# Substitutions in a minibinder against small ubiquitin-related modifier

The target is a metazoan small ubiquitin-related modifier (SUMO).

Target sequence: MAEEKKSDEHINLKVTGQDGSVVHFKIKKNTPLRKLMSAYCERTGVKMGSMRFRFDGQPINETDTPSQLDMEDGDAIDVFQQQTGGHFKYFMKS

Starting binder: SLIERLLDALYDLVRELFPDEPEDSDAFLMVMPEQPEGSEEGFLAEFDWYFDTLVRKKLENKSEEEIERIKRRMRERFRRAIREIRREEAAQQ

Backbone model:
């Protein structure tokens, strides 16, 4: 008899920038973190390849999921700008 | 927290709009930057960004008039959620 699984539930994550900014995400635990990283870059107006994302000091791969990295509700991801990352036209429009 | 509760409200609104959409769709990536002032207008501006950036692309087959109607309706419901959560927070003081 099948039981409800927790593997597809959503969790809350925080993405903390070097400027002290925080962006909250709620994502499914099996969602590739590429989607979080892409949304962060779009919201902040930076190019995807110009930023490094780390969890517990370790780089996050685009195919990693919160479940694969054992992330828990309320965990934080740190984001850093790469040295060669650029100046890139701010594209946030509404 | 306030922001986590707002993200729950956003999820519910999007699920009602797309009842059959897969959970890994960009529309179910809930995003809310922290607001220094925490104003209702600030949260509504973030809703506008979220809708226009992550939700609107799932509505490409609809006319602009239909999309704006959907956005307005969801925005009003999100505004009510903000007020309800704040009323509950005030009652805890």
């Amino acid at each position: 008899m099948a039981e409800e699984k927790k593997s597809d539930e959503h969790i809350n994550l925080k993405v903390t920038g070097q400027d002290g900014s925080v962006v909250h995400f709620k994502i499914k635990k099996n969602t590739p973190l590429r989607k979080l990283m892409s949304a962060y870059c779009e919201r902040t107006g930076v190019k995807m390849g110009s930023m490094r994302f780390r969890f517990d000091g370790q780089p996050i791969n685009e195919t990693d999921t919160p479940s694969q990295l054992d992330m828990e509700d309320g965990d934080a991801i740190d984001v850093f700008q790469q040295q060669t990352g650029g100046h890139f036209k701010y594209f946030m429009k509404s | 927290s306030l922001i986590e509760r707002l993200l729950d409200a956003l999820y519910d609104l999007v699920r009602e709009l797309f009842p059959d959409e897969p959970e890994d769709s960009d529309a179910f990536l809930m995003v809310m930057p922290e607001q220094p002032e925490g104003s209702e207008e600030g949260f509504l501006a973030e809703f506008d960004w979220y809708f226009d950036t992550l939700v609107r692309k799932k509505l490409e087959n609809k006319s602009e008039e239909e999309i704006e109607r959907i956005k307005r309706r969801m925005r009003e419901r999100f505004r009510r959620a903000i007020r309800e959560i704040r009323r509950e927070e005030a009652a805890q003081q």

Every structure and every effect on binding described here comes from computation, not experiment.

## Val31→Ala/Pro33→Leu

Problem: What does Val31→Ala/Pro33→Leu do in the binder's strand?

Solution: The predicted effect is strongly negative, so the starting design remains the current lead. Val31 originally rests against target Phe25, and Pro33 against target Val23 and Arg43. The variant cannot be placed reliably; a poorer strand fit is plausible, though neither substitution is tested alone.

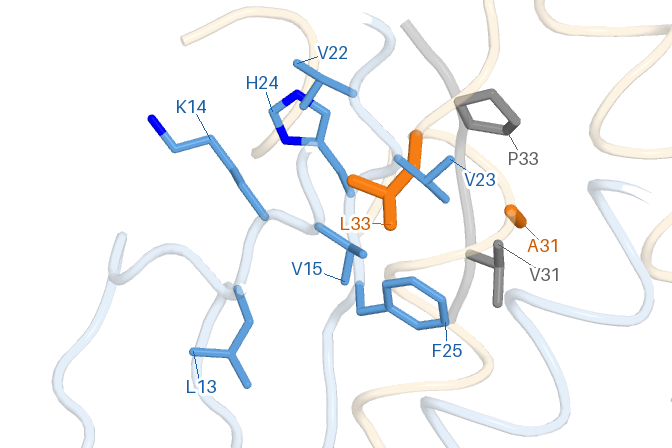
Val31→Ala/Pro33→Leu is overlaid on the earlier pose, with old side chains gray, new ones orange, and target residues, including Val23 and Phe25, blue. Here and below, any dashes link polar atoms that lie close in one sampled model; the text counts only contacts that most of the models share.

## Met30→Arg/Glu46→Asp

Problem: How does Met30→Arg/Glu46→Asp fare?

Solution: Its predicted effect is negative. In the current lead, strand residue Met30 pairs backbones with target Lys26, while Glu46 in helix 2 forms a salt bridge with target Arg43. The variant's pose is uncertain, but arginine may repel that lysine.

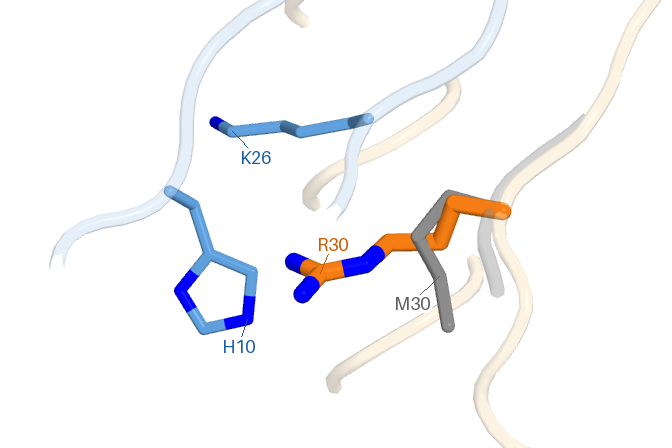
Met30→Arg appears with target His10 and Lys26.

## Leu7→Val/Glu34→Asn

Problem: What follows from shortening two side chains with Leu7→Val/Glu34→Asn?

Solution: The prediction is negative. Leu7 in helix 1 normally touches target His24 and Lys26, and loop residue Glu34 hydrogen-bonds to target Val22 and His24. Shorter replacements might lack the reach, though no dependable pose confirms this.

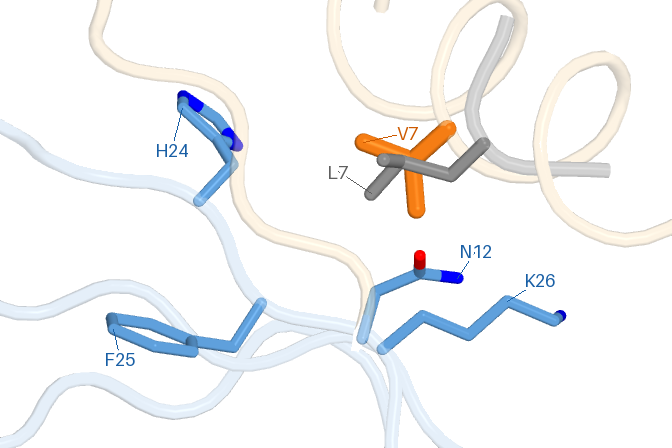
Leu7→Val is shown near target His24 and Lys26.

## Ile3→Val/Leu7→Phe/Ser25→Met/Glu34→Arg

Problem: What should we expect from Ile3→Val/Leu7→Phe/Ser25→Met/Glu34→Arg?

Solution: A strongly negative effect is predicted, with no convincing pose. Binder Ile3, Leu7 and Glu34 all meet target His24 beforehand, whereas Ser25 only grazes target Lys35. Changing three neighbours of one histidine may spoil its fit.

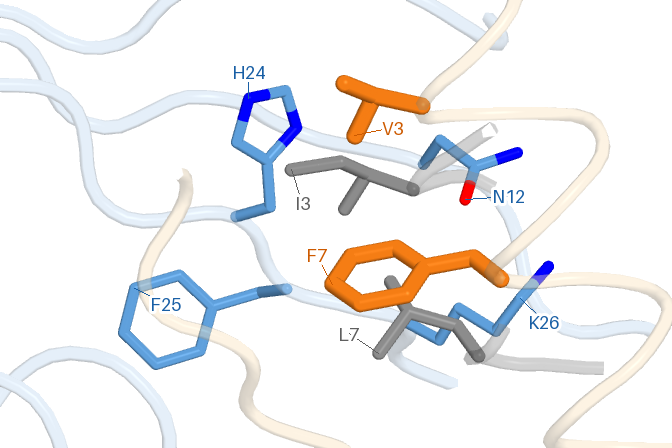
Ile3→Val/Leu7→Phe appears with target Asn12, His24 and Lys26.

## Glu34→Arg

Problem: And what does Glu34→Arg do alone?

Solution: The predicted effect is again strongly negative, and the pose unresolved. Glu34 lies against target Val22 and His24 and hydrogen-bonds to both. A longer, positive side chain presumably cannot keep that arrangement.

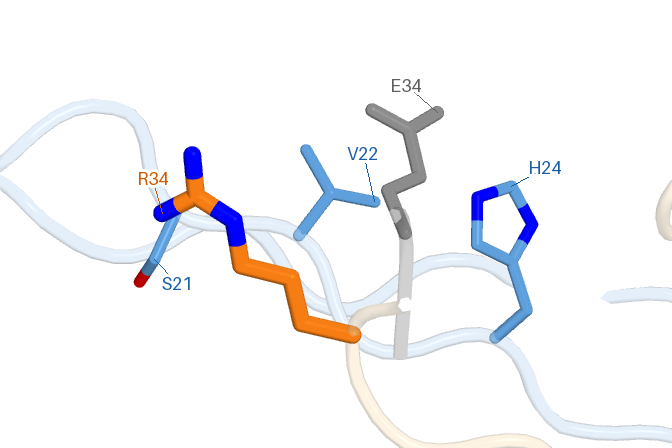
Glu34→Arg is drawn beside target Ser21, Val22 and His24.

## Glu23→Asp/Met30→Leu/Val31→Pro/Leu54→Phe

Problem: How does the binder respond to Glu23→Asp/Met30→Leu/Val31→Pro/Leu54→Phe?

Solution: The computed effect is negative. Binder Glu23, Met30 and Val31 originally touch target Lys28, Lys26 and Phe25 respectively; Leu54 has no consistent partner. Proline may distort the strand, but the variant's placement is too uncertain to tell.

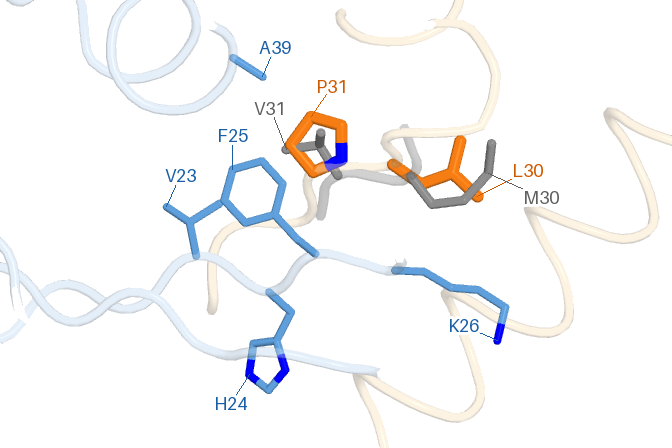
Met30→Leu/Val31→Pro appears with target Phe25 and Lys26.

## Met30→Arg/Asp52→Glu

Problem: Does Met30→Arg/Asp52→Glu help or hurt?

Solution: The predicted effect is negative, and no trustworthy pose emerges. Binder Asp52 has no lasting target contact, so suspicion falls again on arginine beside target Lys26, without proof.

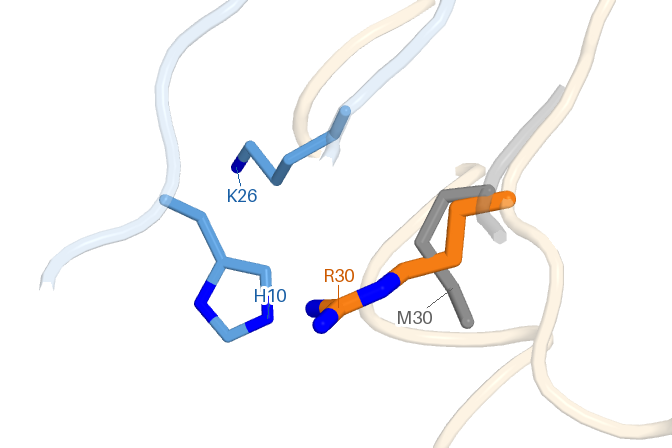
Met30→Arg is shown beside target His10 and Lys26.

## Leu29→Tyr

Problem: What happens with Leu29→Tyr, in the loop before the binder's strand?

Solution: This substitution has a negative predicted effect. Leu29 nestles among target Phe25, Ile27, Lys35 and Leu36. The variant lacks a settled pose, perhaps because tyrosine is too bulky or polar for this largely hydrophobic patch.

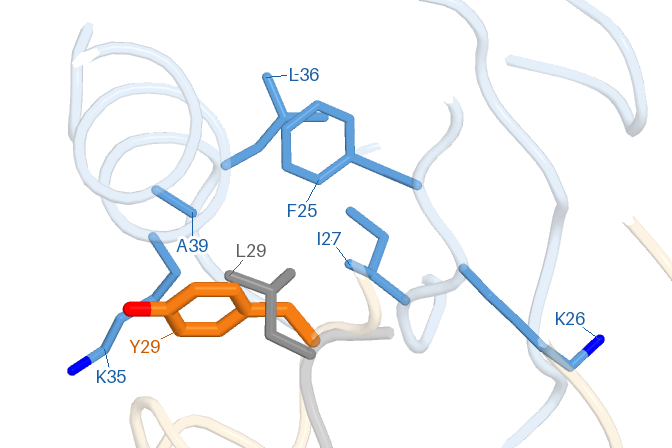
Leu29→Tyr appears among target Phe25, Ile27, Lys35 and Leu36.

## Tyr11→Phe/Glu34→Leu

Problem: What comes of removing polar groups through Tyr11→Phe/Glu34→Leu?

Solution: The effect is predicted to be negative. Binder Phe11 keeps its contact with target His10 and adds Lys26, but binder Leu34 loses the hydrogen bonds to target Val22 and His24, probably the greater cost. Elsewhere, Val31 gains target Arg43 and Leu29 loses target Phe25.

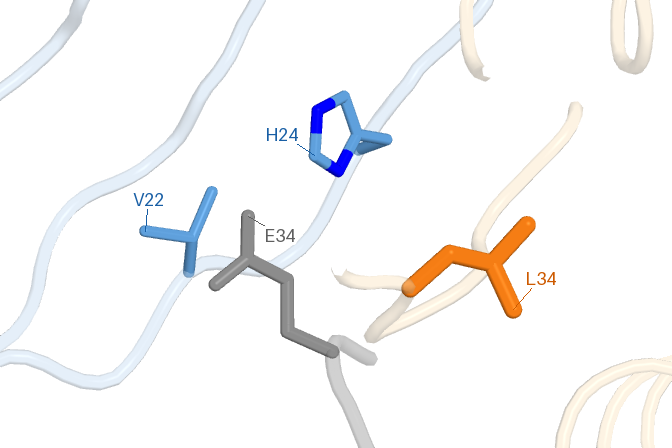
Glu34→Leu is drawn with target Val22 and His24.

## Glu84→Arg

Problem: What does the charge reversal Glu84→Arg do in the binder's third helix?

Solution: The predicted effect is positive, and this variant becomes the current lead. Neither side chain steadily touches the target, so contacts do not explain the gain.

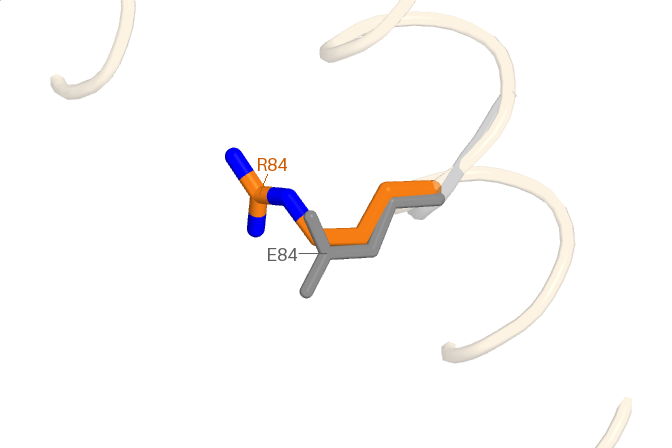
Glu84→Arg is shown with no target residue close enough to draw.

## Glu23→Arg/Leu29→Arg/Glu34→Pro/Glu46→Trp

Problem: How does Glu23→Arg/Leu29→Arg/Glu34→Pro/Glu46→Trp compare with the current lead?

Solution: Its predicted effect is strongly negative, with no credible pose. Possible causes include putting charge where Leu29 meets target Phe25 and Ile27, disturbing Glu34's hydrogen bonds, and removing Glu46's salt bridge to target Arg43.

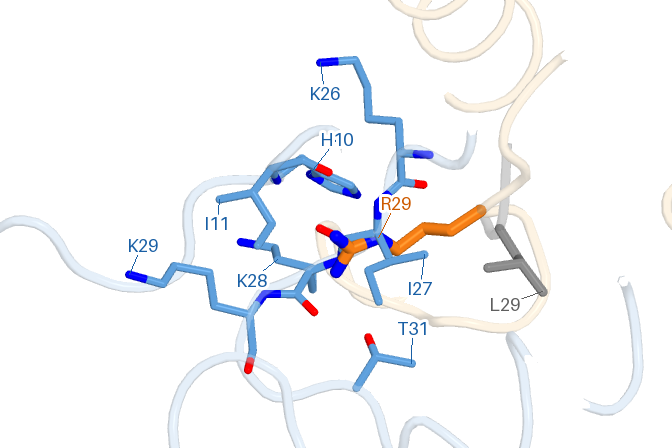
Leu29→Arg is overlaid on the earlier pose near target Lys26, Ile27 and Lys28.

## Asp8→Glu/Pro33→Arg

Problem: Where does Asp8→Glu/Pro33→Arg take the design?

Solution: A strongly positive predicted effect makes this the current lead. Binder Glu8 only brushes target Lys26, where Asp8 forms a salt bridge. Arg33 keeps proline's contacts with target Val23 and Arg43, despite the nearby like charge. Tyr11 gains target Lys26, and Glu34 loses its packing against target His24. These contacts hardly explain the gain; possibly the strand is more comfortable without proline.

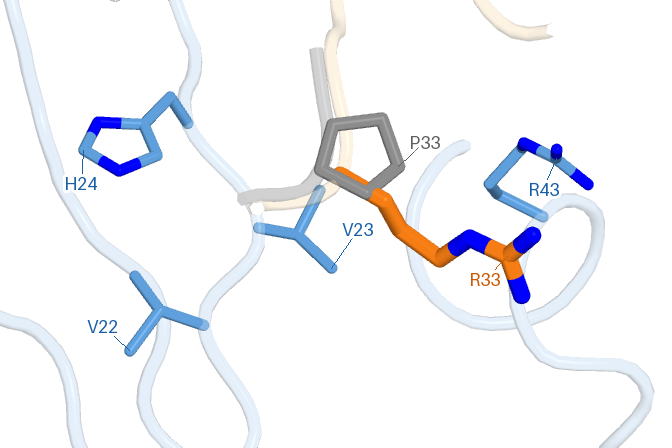
Pro33→Arg appears with target Val23 and Arg43.

## Tyr11→Asp/Glu23→Lys/Met32→Phe/Glu34→Asp

Problem: What results from Tyr11→Asp/Glu23→Lys/Met32→Phe/Glu34→Asp?

Solution: The prediction is negative. Binder positions 32 and 34 keep their hydrogen bonds, and Asp11 still touches target Lys26. However, position 23 loses target His10 and Arg33 loses target Val23, which may account for the decline.

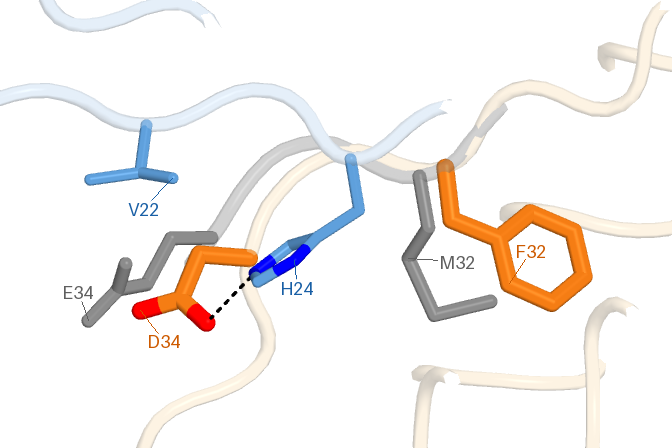
Met32→Phe/Glu34→Asp is shown with target Val22 and His24.

## Glu8→Asp/Glu46→Asp

Problem: What if Glu8→Asp/Glu46→Asp shortens two binder acids?

Solution: The predicted effect is about neutral, and the current lead stays. Asp8 restores the salt bridge to target Lys26, Asp46 keeps the one to target Arg43, and binder Trp49 gains target Ala39. Either acid length seems tolerable.

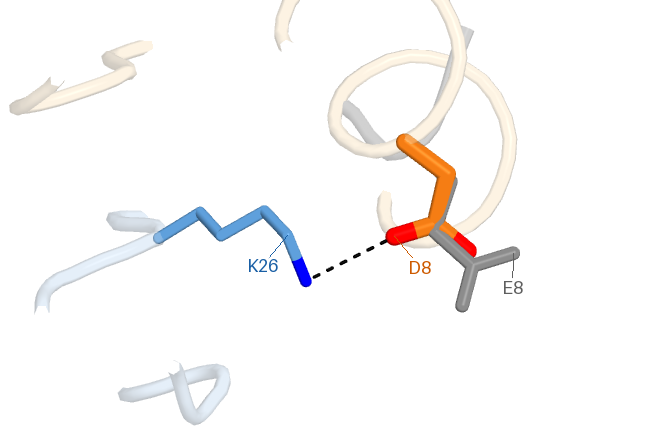
Glu8→Asp appears beside target Lys26.

## Arg33→His

Problem: How does the single strand substitution Arg33→His fare?

Solution: The computed effect is strongly negative. His33 touches target Val23 but no longer Arg43. Binder Leu7, Tyr11 and Glu23 also lose target Phe25, Lys26 and His10 respectively. Arginine's long, flexible side chain may help seat the binder, outweighing charge repulsion.

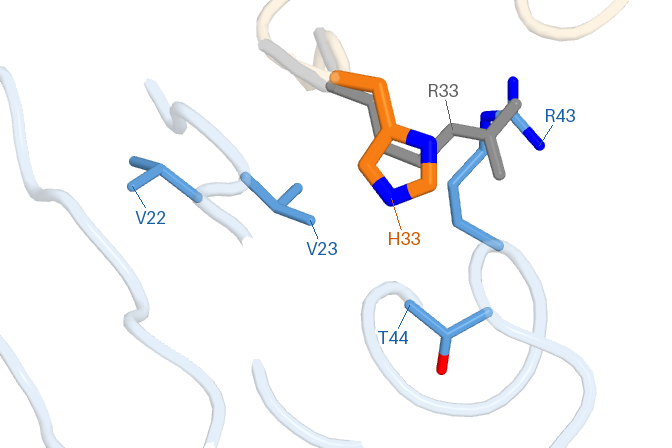
Arg33→His is drawn with target Val23 and Arg43.

## Ile3→Val/Glu23→Asp/Met30→Leu/Met32→Val

Problem: What does Ile3→Val/Glu23→Asp/Met30→Leu/Met32→Val add up to?

Solution: A negative effect is predicted. All four positions keep their target partners, including backbone pairing with His24 and Lys26, so the contacts offer no explanation.

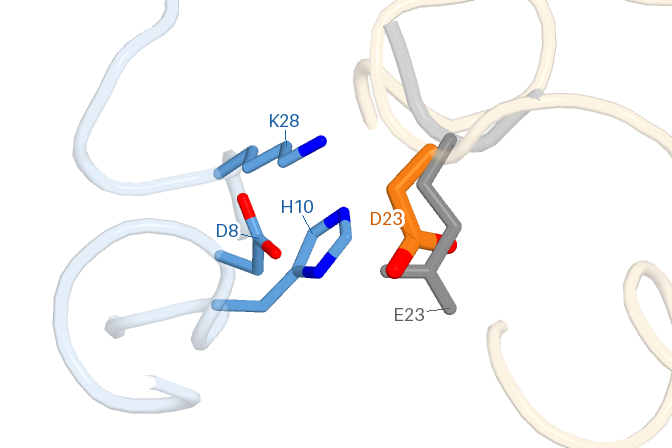
Glu23→Asp appears with target Asp8, His10 and Lys28.

## Glu23→Asp/Arg33→Pro

Problem: What happens when Glu23→Asp/Arg33→Pro returns proline to the strand?

Solution: The predicted effect is negative. Both positions keep their partners, and binder Glu34 regains packing against target His24. The result fits a preference for arginine at binder position 33, although Asp23 could contribute.

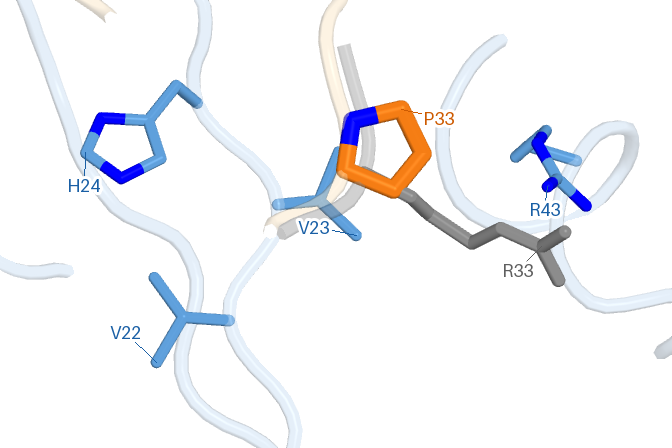
Arg33→Pro is shown near target Val23 and Arg43.

## Ile3→His/Val31→Tyr/Glu46→Lys/Thr53→His

Problem: Which way does Ile3→His/Val31→Tyr/Glu46→Lys/Thr53→His move the prediction?

Solution: The predicted effect is strongly negative, leaving the pose undetermined. Tyrosine may crowd the spot where Val31 meets target Phe25, and Lys46 puts a like charge in place of the acid paired with target Arg43. Individual contributions cannot be separated.

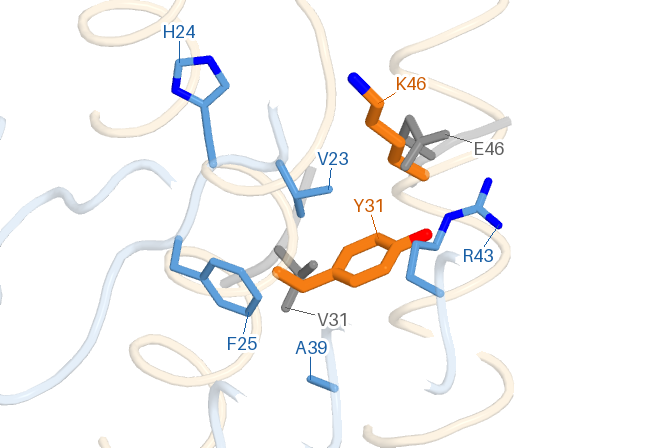
Val31→Tyr/Glu46→Lys is overlaid on the earlier pose near target Phe25 and Arg43.

## Glu23→Arg/Met30→Leu/Met32→Phe/Ala45→Glu

Problem: What should we expect from Glu23→Arg/Met30→Leu/Met32→Phe/Ala45→Glu?

Solution: The predicted effect is positive, making this the current lead. Binder Arg23 still touches target Lys28 and trades packing against target His10 for a backbone hydrogen bond. Leu30 and Phe32 preserve strand pairing, while Glu45 has no steady partner. Tyr11 gains target His10, and Leu7 loses target Phe25. Better engagement of that His10 may help, but no substitution earns sole credit.

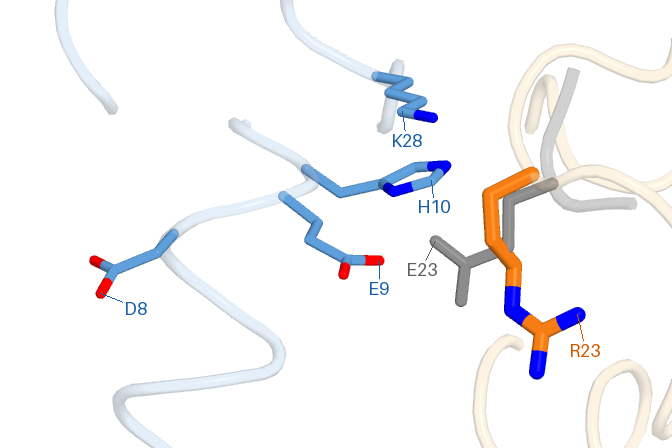
Glu23→Arg appears with target Asp8, Glu9, His10 and Lys28.

## What the target wants from a binder

The best design carries Asp8→Glu/Glu23→Arg/Met30→Leu/Met32→Phe/Pro33→Arg/Ala45→Glu/Glu84→Arg. Against the start, the predicted effect is strongly positive, and the interface is modelled with confidence.

Final binder: SLIERLLEALYDLVRELFPDEPRDSDAFLLVFREQPEGSEEGFLEEFDWYFDTLVRKKLENKSEEEIERIKRRMRERFRRAIRRIRREEAAQQ

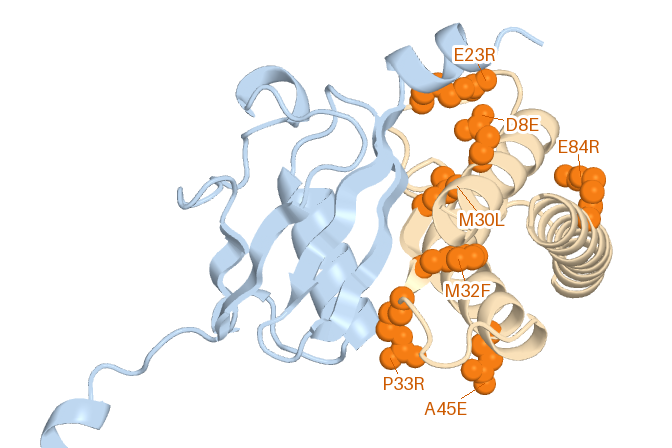
The final complex shows the target in pale blue and the binder in pale orange, with substituted side chains as orange spheres.

The predictions favor a binder whose positions 30, 32 and 34 pair backbones with target Lys26, His24 and Val22. Nonpolar side chains support this pairing: binder Leu29 and Val31 against target Phe25, and binder Ile3 and Leu7 against target His24. Methionine or leucine serves at position 30, and methionine or phenylalanine at 32. Single substitutions support leucine over tyrosine at 29, arginine over histidine at 33, glutamate over arginine at 34 and, for unexplained reasons, arginine over glutamate at 84.

Around this core, the favored designs place acids at binder positions 8, 26 and 46, facing target Lys26, Lys35 and Arg43. Binder Tyr11 and Arg23 meet target His10, and binder Trp49 lies against target Glu42 and Arg43.

The predictions discourage replacing binder Leu29 or Glu34. More tentatively, since the evidence comes from combined substitutions, they disfavor proline in the strand, resizing Val31, and positive charge at binder positions 30 and 46.